Redesigning a helical minibinder against a dihydrofolate reductase, one variant at a time

The surface in question is a patch of dihydrofolate reductase from an unclassified Candidatus Epulonipiscium, the enzyme that reduces dihydrofolate to tetrahydrofolate. The patch combines a loop reading Lys-Met-Pro-Trp-His, the helix that follows it, and a second loop rich in proline and lysine. It offers greasy side chains, exposed backbone and a good deal of positive charge. The binder is a 92-residue helical minibinder. Nothing here was measured in a laboratory: structures and binding effects alike are computational predictions.

Target sequence: MINMIVATSTNNLIGCDNKMPWHISEDLRYFKEKTMQSTVVMGRKTFESIGKPLPNRRNIVLTHNKNFSYPNIEVFHSIEETLSHLQTLENSFIIGGGEIYKSFLPYADKLFITLIDKTVEGDTAFVEYKQDFKCISRIEKTDLSCDLQYEFTEWVRI
Starting binder sequence: SMKFDFKKFGGGSGRLERMYYDLMDALRRGISDEESMELYRRAREAFENGDVEELLSALKALDRNEDLPEEVKDMLRNFMYKLDFYYLDFNQ

The predicted pose of the binder on its target:
């Protein structure tokens, strides 16, 4: 099962690697819970923003740079190469960034989308998913520390 | 064992520590009231002690100050996000 996991604003923007205009501790815990002991797939820019492999997860980094390497990650250079490995796994999680979400959307079975009730300025949008996926779970939350409403949502391909 | 090493994280070149100092400079310039200045001092002490939970608590309280420039509040939220992300995953 190929999953995507993301937090988006009301205007469907994802945080850029160096710009996250919200902080919701429960969403960060949710991300860890969903991806722990699984495989995570990310672009090189997202990996460099994190700075090192996420612990207790298999880390796959997708890049065109044939010379890119880092200890304790697996580097792939094409969508096709990556998909052939993911198809053997019970679960894998696409964790960004924007180009990687776009490339893997056609192959995603399930989306975990945290919908944050905040309109933000930014330059990176999440993919348009609502025409091809239906919501099967929606849990409403409030972050009391910043009075921010958000929802954990799960979507499956129609 | 709960003392977080800010120098190890954020891209391997002390990026998280650099973000902290940039944020604290912006906060010092943007704060105009004593209550927020006390929160600033608490944040500084928490950072020096490696106390992530106290640092996040002080910064969250500063984020509630509506007189701070939005640019500074964006820096606050971005830093808190990065710090909390690393703390949850890399502090076991």
């Amino acid at each position: 099962m190929i999953n995507m996991i993301v937090a988006t604003s009301t205007n469907n923007l994802i945080g850029c690697d160096n710009k996250m205009p919200w902080h919701i501790s429960e969403d960060l815990r949710y991300f860890k819970e969903k991806t722990m002991q699984s495989t995570v797939v990310m672009g090189r820019k997202t990996f460099e923003s994190i700075g090192k492999p996420l612990p207790n997860r298999r880390n796959i980094v997708l890049t065109h740079n044939k010379n890119f390497s880092y200890p304790n990650i697996e580097v792939f250079h094409s969508i096709e190469e990556t998909l052939s490995h993911l198809q053997t796994l019970e679960n894998s999680f696409i964790i960004g960034g924007g180009e990687i979400y776009k490339s893997f959307l056609p192959y995603a079975d399930k989306l975990f989308i945290t919908l944050i009730d905040k309109t933000v300025e930014g330059d990176t949008a999440f993919v348009e998913y609502k025409q091809d996926f239906k919501c099967i779970s929606r849990i409403e939350k409030t972050d009391l520390s910043c009075d921010l409403q958000y929802e954990f949502t799960e979507w499956v391909r129609i | 064992s709960m003392k977080f090493d800010f120098k190890k994280f954020g891209g391997g070149s002390g990026r998280l520590e650099r973000m902290y100092y940039d944020l604290m400079d912006a906060l010092r310039r943007g704060i105009s009231d004593e209550e927020s200045m006390e929160l600033y001092r608490r944040a500084r002490e928490a950072f020096e002690n490696g106390d992530v939970e106290e640092l996040l608590s002080a910064l969250k309280a500063l984020d509630r100050n509506e007189d701070l420039p939005e640019e500074v509040k964006d820096m606050l939220r971005n830093f808190m996000y990065k710090l909390d992300f690393y703390y949850l995953d890399f502090n076991q």

Most of the binder's contacts came from its last helix. Arg77 and Asn78 sat over the target's Lys19 to Trp22 loop, Met80 and Tyr81 met His23, and Asp84 hydrogen-bonded to His23 and Ser25. Phe85 filled a pocket formed by Leu28, Phe31, Ile50 and Leu54. Tyr86 hydrogen-bonded to the backbone of Ser49 and Ile50, while Leu88, Asp89 and Phe90 covered the far end. From a loop near the binder's start, Phe9 lay on Lys52.

The first variant was M80R + L88R, both on the last helix. Met80 rested on the target's His23; Leu88 packed against Leu28 and Arg29, and its backbone hydrogen-bonded to Lys32. The pair was predicted to destabilize the complex strongly, so the incumbent stayed. Arg80 still reached His23 and gained a hydrogen bond to it, but Arg88 lost Leu28 and sat close to the like-charged Arg29. That repulsion is a plausible reason.

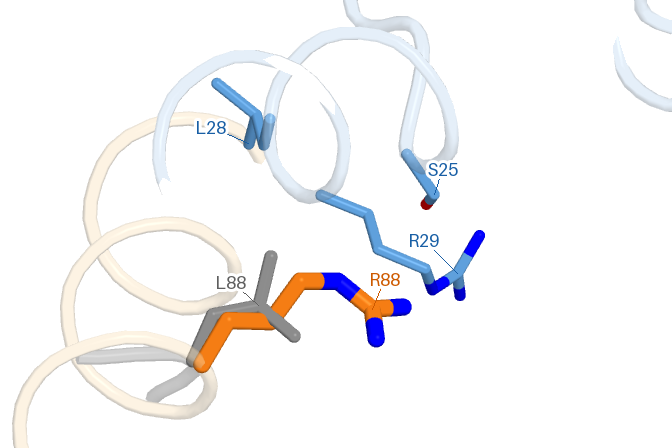
Close-up of L88R with target residues Ser25, Leu28 and Arg29; the old side chain is gray, the new one orange and the target blue. Only one of the repeated predictions is pictured each time, with dashes for its possible hydrogen bonds; the description keeps to bonds found in a majority of the models.

Next came R64L + L88W. Arg64, on the third helix, only grazed the target's Ser145, while Leu88 had the contacts just described. This variant was computed to be highly unfavorable, and the incumbent was kept. Neither new side chain was placed reliably, so the contacts cannot say why. Trp is much bulkier than Leu, which may have been a problem at 88.

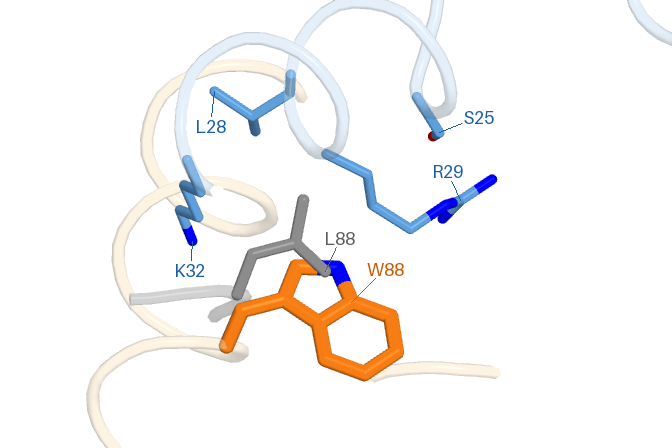
Close-up of L88W with target residues Ser25, Leu28, Arg29 and Lys32.

F85G + D89Q changed two last-helix positions. Phe85 was the side chain in the Leu28, Phe31, Ile50 and Leu54 pocket; Asp89 packed on Lys32 and Pro55 and formed a salt bridge with Arg57. The variant was expected to reduce affinity, leaving the incumbent in place. Gln89 kept a hydrogen bond to Arg57 and packed on Lys32 and Leu54, but Gly85 did little more than brush Leu28. An emptied greasy pocket is the likely cost, though the loss of charge at 89 came with it.

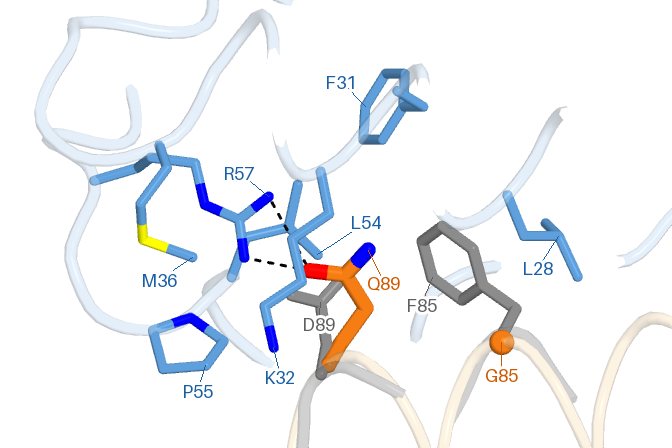
Close-up of F85G and D89Q with target residues Leu28, Phe31, Lys32, Met36, Leu54, Pro55 and Arg57.

L56F + D74E touched the edges of the interface. Leu56, on the third helix, lightly contacted His23, and Asp74, at the start of the last helix, lightly contacted Pro21. Together these substitutions were computed to be unfavorable, and the incumbent stood. Phe56 did pack on His23, while Glu74 shifted to a faint contact with Lys19. Elsewhere, Lys82 gained a hydrogen bond to the Ser49 backbone and Phe90 lost Leu54. These mixed changes do not clearly explain the result.

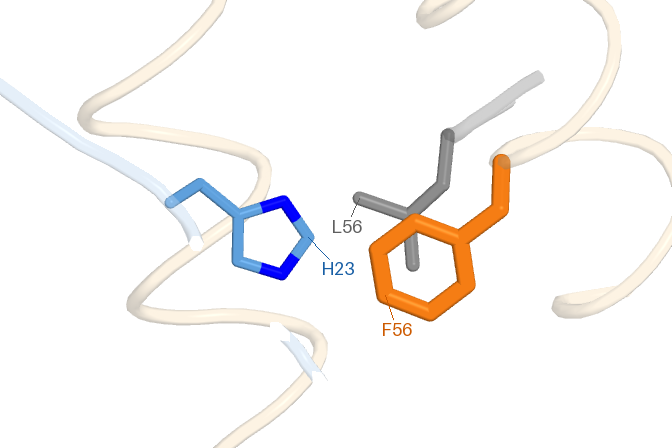
Close-up of L56F with target residue His23.

The same third-helix position changed again in L56T + K60N. Leu56 was still a light neighbor of His23, and Lys60 lay loosely near His23, Ser25 and Ser145. The pair was predicted to destabilize the complex by a large margin, and it was dropped. Thr56 touched His23 no better, though Asn60 packed on Ser145. Asp74 and Arg77 picked up hydrogen bonds to the Met20 backbone as Asn78 lost its own. Phe9 also came off Lys52 and Tyr81 off Met20; that lost packing may have mattered.

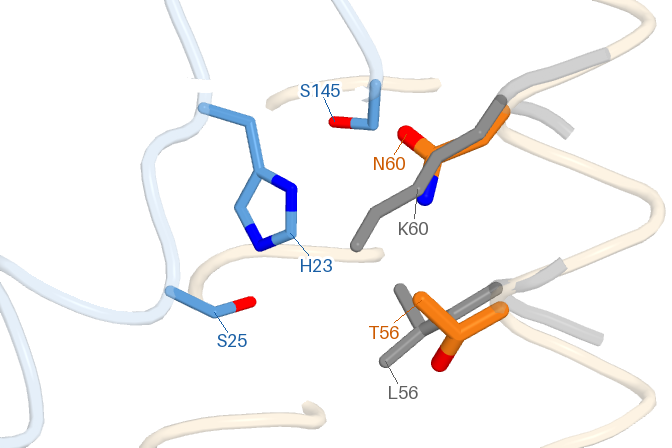
Close-up of L56T and K60N with target residues His23, Ser25 and Ser145.

R15K + D84E paired a first-helix residue with one in the middle of the last helix. Arg15 was only marginally near Glu48 and Ser49. Asp84 hydrogen-bonded to His23 and Ser25 and packed on His23 and Leu28. This variant was predicted to stabilize the complex, and both substitutions were carried forward. Lys15 had no lasting contact. Glu84 kept both hydrogen bonds, packed on Ser25 and Leu28, and added a salt bridge with Arg29. The longer acid reaching that positive charge is the likeliest source of the gain, although the pair was not separated.

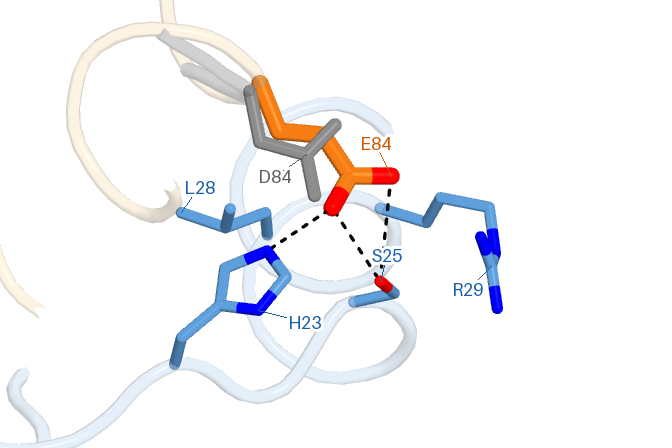
Close-up of D84E with target residues His23, Ser25, Leu28 and Arg29.

On that new incumbent, L56F + L88R combined two substitutions seen earlier with other partners. Leu56 still only skimmed His23, and Leu88 still packed on Leu28 and Arg29, with its backbone bonded to Lys32. The combination was expected to reduce affinity greatly, so the incumbent did not change. The model gave no dependable position for either new side chain. Placing another positive charge near Arg29 remains a reasonable suspicion, not something the contacts show.

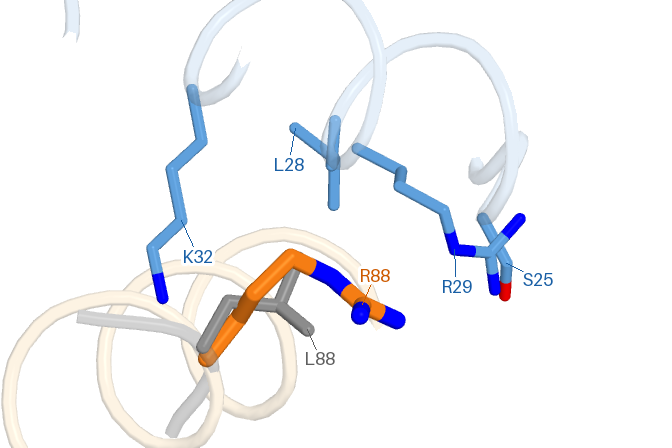
Close-up of L88R with target residues Ser25, Leu28, Arg29 and Lys32.

N78L + M80E moved to the part of the last helix facing the Lys19 to His23 loop. Asn78 packed on Lys19 and its side chain hydrogen-bonded to the Met20 backbone; Met80 packed on His23. The variant was computed to be strongly unfavorable and was set aside. Leu78 packed on Asn18 and Met20, and Glu80 stayed on His23 with a new hydrogen bond. Arg77 lost Trp22 and Phe85 lost Leu28. Leu has no polar group with which to replace the Asn78 hydrogen bond, which probably contributed.

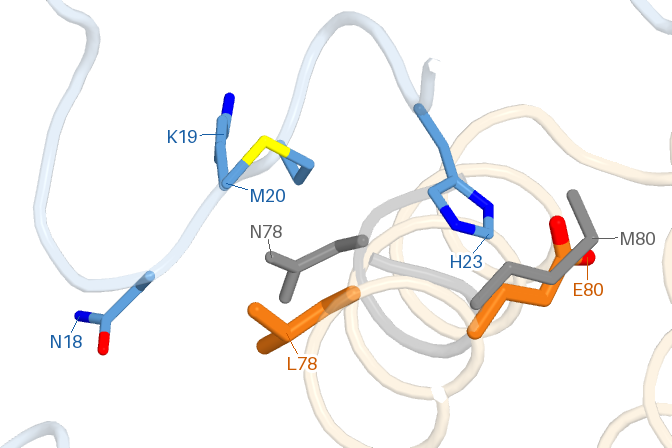
Close-up of N78L and M80E with target residues Asn18, Lys19, Met20 and His23.

S13L + R64H altered two peripheral residues. Ser13, in a loop, hovered near Asn18, and Arg64 made slight contact with Ser145. The substitutions were predicted to destabilize the complex, and the incumbent remained. Leu13 found no stable partner, while His64 formed a hydrogen bond to the Ser145 backbone. The contacts do not explain why the variant fell short despite that bond.

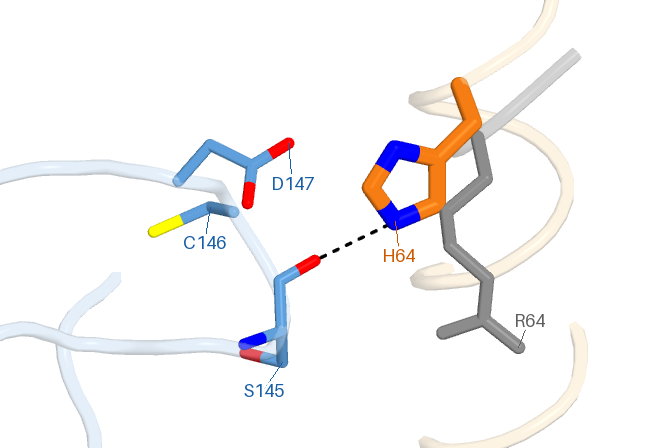
Close-up of R64H with target residues Ser145, Cys146 and Asp147.

R77F + Y81N came next, both on the last helix. Arg77 packed on Pro21 and Trp22 but sat near the like-charged Lys118; Tyr81 packed on Met20 and Leu28. The pair was computed to be unfavorable and was not adopted. Phe77 held on to Pro21 and Trp22, and Asn81 packed on His23 with a hydrogen bond to the Trp22 backbone. Phe9 lost Lys52 and Phe85 lost Leu28, however. Removing the like charge near Lys118 was evidently not enough to make up for the rest.

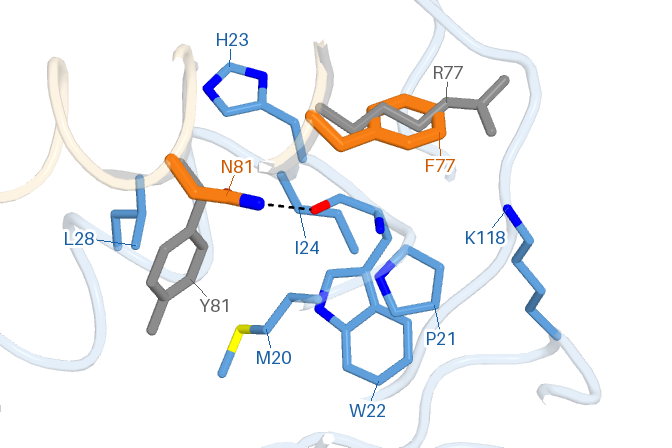
Close-up of R77F and Y81N with target residues Met20, Pro21, Trp22, His23, Ile24, Leu28 and Lys118.

R77F then appeared beside a different partner, in R77F + F85W. Arg77 had the same contacts as before, and Phe85 occupied the pocket of Leu28, Phe31, Ile50 and Leu54. This variant was expected to cost a great deal of affinity, and the incumbent held. Neither new side chain settled into a trustworthy position. Trp may simply be too large for the pocket, but no contact confirms that.

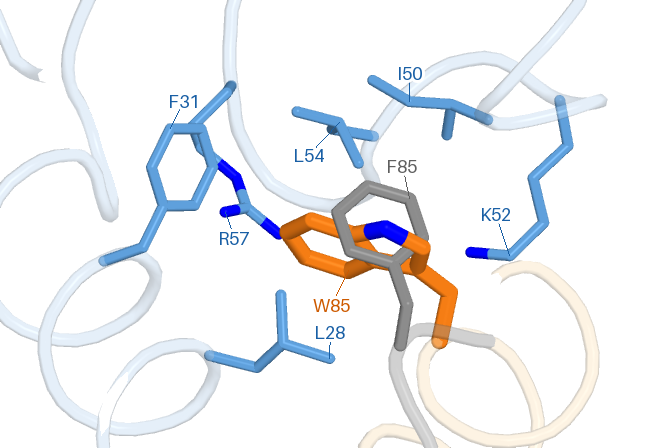
Close-up of F85W with target residues Leu28, Phe31, Ile50, Lys52, Leu54 and Arg57.

Y81N returned in Y81N + D89N. Tyr81 packed on Met20 and Leu28, and Asp89 packed on Lys32 and Pro55 while holding its salt bridge with Arg57. The pair was expected to enhance affinity, and both substitutions joined the incumbent. Asn81 packed on Met20 and His23 and hydrogen-bonded to the Trp22 backbone. Asn89 packed on Leu54 and exchanged the salt bridge for a hydrogen bond to Arg57. Phe90 gained Ile50 and Pro53, while Phe85 lost Leu28. The added Phe90 packing may have helped, but the Asn81 bond alone is a weak explanation, since it also formed in the unfavorable pair with R77F.

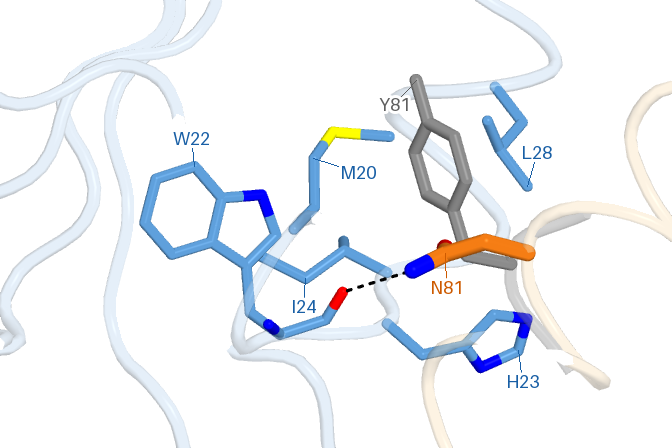
Close-up of Y81N with target residues Met20, Trp22, His23, Ile24 and Leu28.

With those in place, R64Y + M80R followed. Arg64 now packed on Ser145 and hydrogen-bonded to the backbone of Leu144 and Ser145; Met80 packed on His23. The variant was computed to be unfavorable, and the incumbent was retained. Tyr64 kept Ser145 but lost the bond to Leu144, and Arg80 both packed on and hydrogen-bonded to His23. Lys60 lost its hydrogen bond to Ser25 and Asn81 its bond to Trp22, so the lost polar contacts may outweigh the one gained at His23.

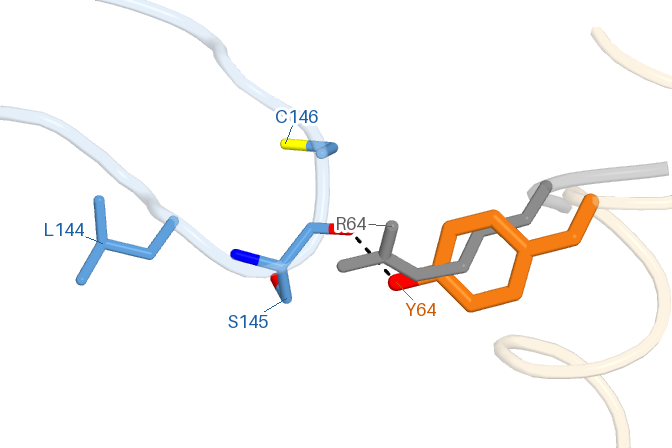
Close-up of R64Y with target residues Leu144, Ser145 and Cys146.

N78S + N91Y altered one contacting residue and one near the end of the last helix. Asn78 packed on Lys19, and Asn91 had no lasting contact. Together they were predicted to stabilize the complex, and both were kept. Ser78 stayed on Lys19 and hydrogen-bonded to the Met20 backbone; Tyr91 still touched nothing steadily. Phe85 regained Leu28, though Asn81 lost its bond to Trp22, Lys82 its bond to Ser49, and Phe90 its packing on Ile50. A small polar side chain bonding to exposed backbone is a sensible reason, but Tyr91 cannot be ruled out as a contributor.

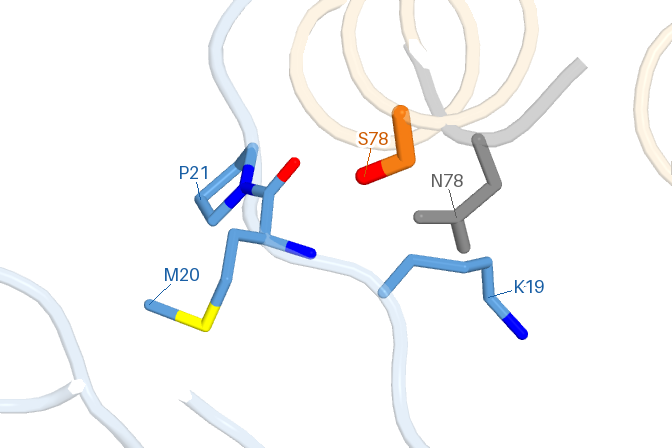
Close-up of N78S with target residues Lys19, Met20 and Pro21.

Last came N89D + F90L. Asn89 packed on Leu54 and hydrogen-bonded to Arg57; Phe90 packed on Lys52, Leu54 and Pro55. The variant was predicted to be severely destabilizing, so the incumbent stood. Asp89 restored the salt bridge with Arg57 and packed on Lys32. Leu90 packed on Ile50, Lys52 and Leu54, with a backbone hydrogen bond to Lys52, but lost Pro55, and Phe9 came away from Lys52. Losing the aromatic ring at 90 is a likely cause, and the recovered salt bridge did not compensate.

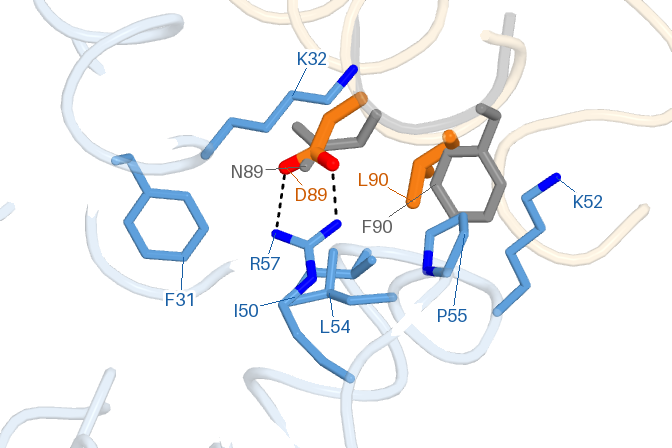
Close-up of N89D and F90L with target residues Phe31, Lys32, Ile50, Lys52, Leu54, Pro55 and Arg57.

The best design overall was therefore the incumbent carrying R15K, D84E, Y81N, D89N, N78S and N91Y. It was predicted to bind far better than the starting design, with a confidently modelled interface.

Final binder sequence: SMKFDFKKFGGGSGKLERMYYDLMDALRRGISDEESMELYRRAREAFENGDVEELLSALKALDRNEDLPEEVKDMLRSFMNKLEFYYLNFYQ

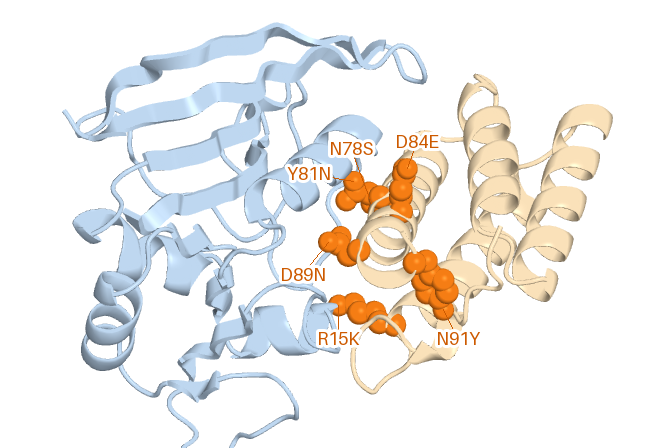
The whole final complex, with the target pale blue, the binder pale orange and the side chains that differ from the start shown as orange spheres.

What does this target want from a binder? The predictions favor a last helix with greasy anchors at its core and short polar side chains around them. Phe85 belongs in the pocket of Leu28, Phe31, Ile50 and Leu54; variants with Gly or Trp there both fared worse. Leu88 suits Leu28 and Arg29, and every variant replacing it with Arg or Trp was strongly unfavorable. Phe90 appears to matter for Lys52, Leu54 and Pro55, though its only test came alongside N89D.

Near the Lys19 to His23 loop, position 78 favors a small polar residue that can bond to the Met20 backbone, with Ser in the best design and Leu in a losing pair. Asn81 is tolerated and perhaps helpful, depending on its partner. Met80 is best left alone on present evidence: Arg and Glu both bonded to His23, yet only in variants that lost. Arg77 also looks worth keeping despite its proximity to Lys118, since both variants with Phe there lost.

Glu84 is the acid to keep, bonded to His23 and Ser25. Its salt bridge with Arg29 appeared when it was introduced but is absent from the final contacts, so it should not be counted on. At 89, Asn bonding to Arg57 did well, and a full salt bridge there was no guarantee of success. The main things to avoid are extra positive charge beside Arg29, an empty or overfilled Phe85 pocket, and trading a greasy anchor for a single new hydrogen bond. Because the substitutions always came in pairs, these are leanings to test one at a time, not settled rules.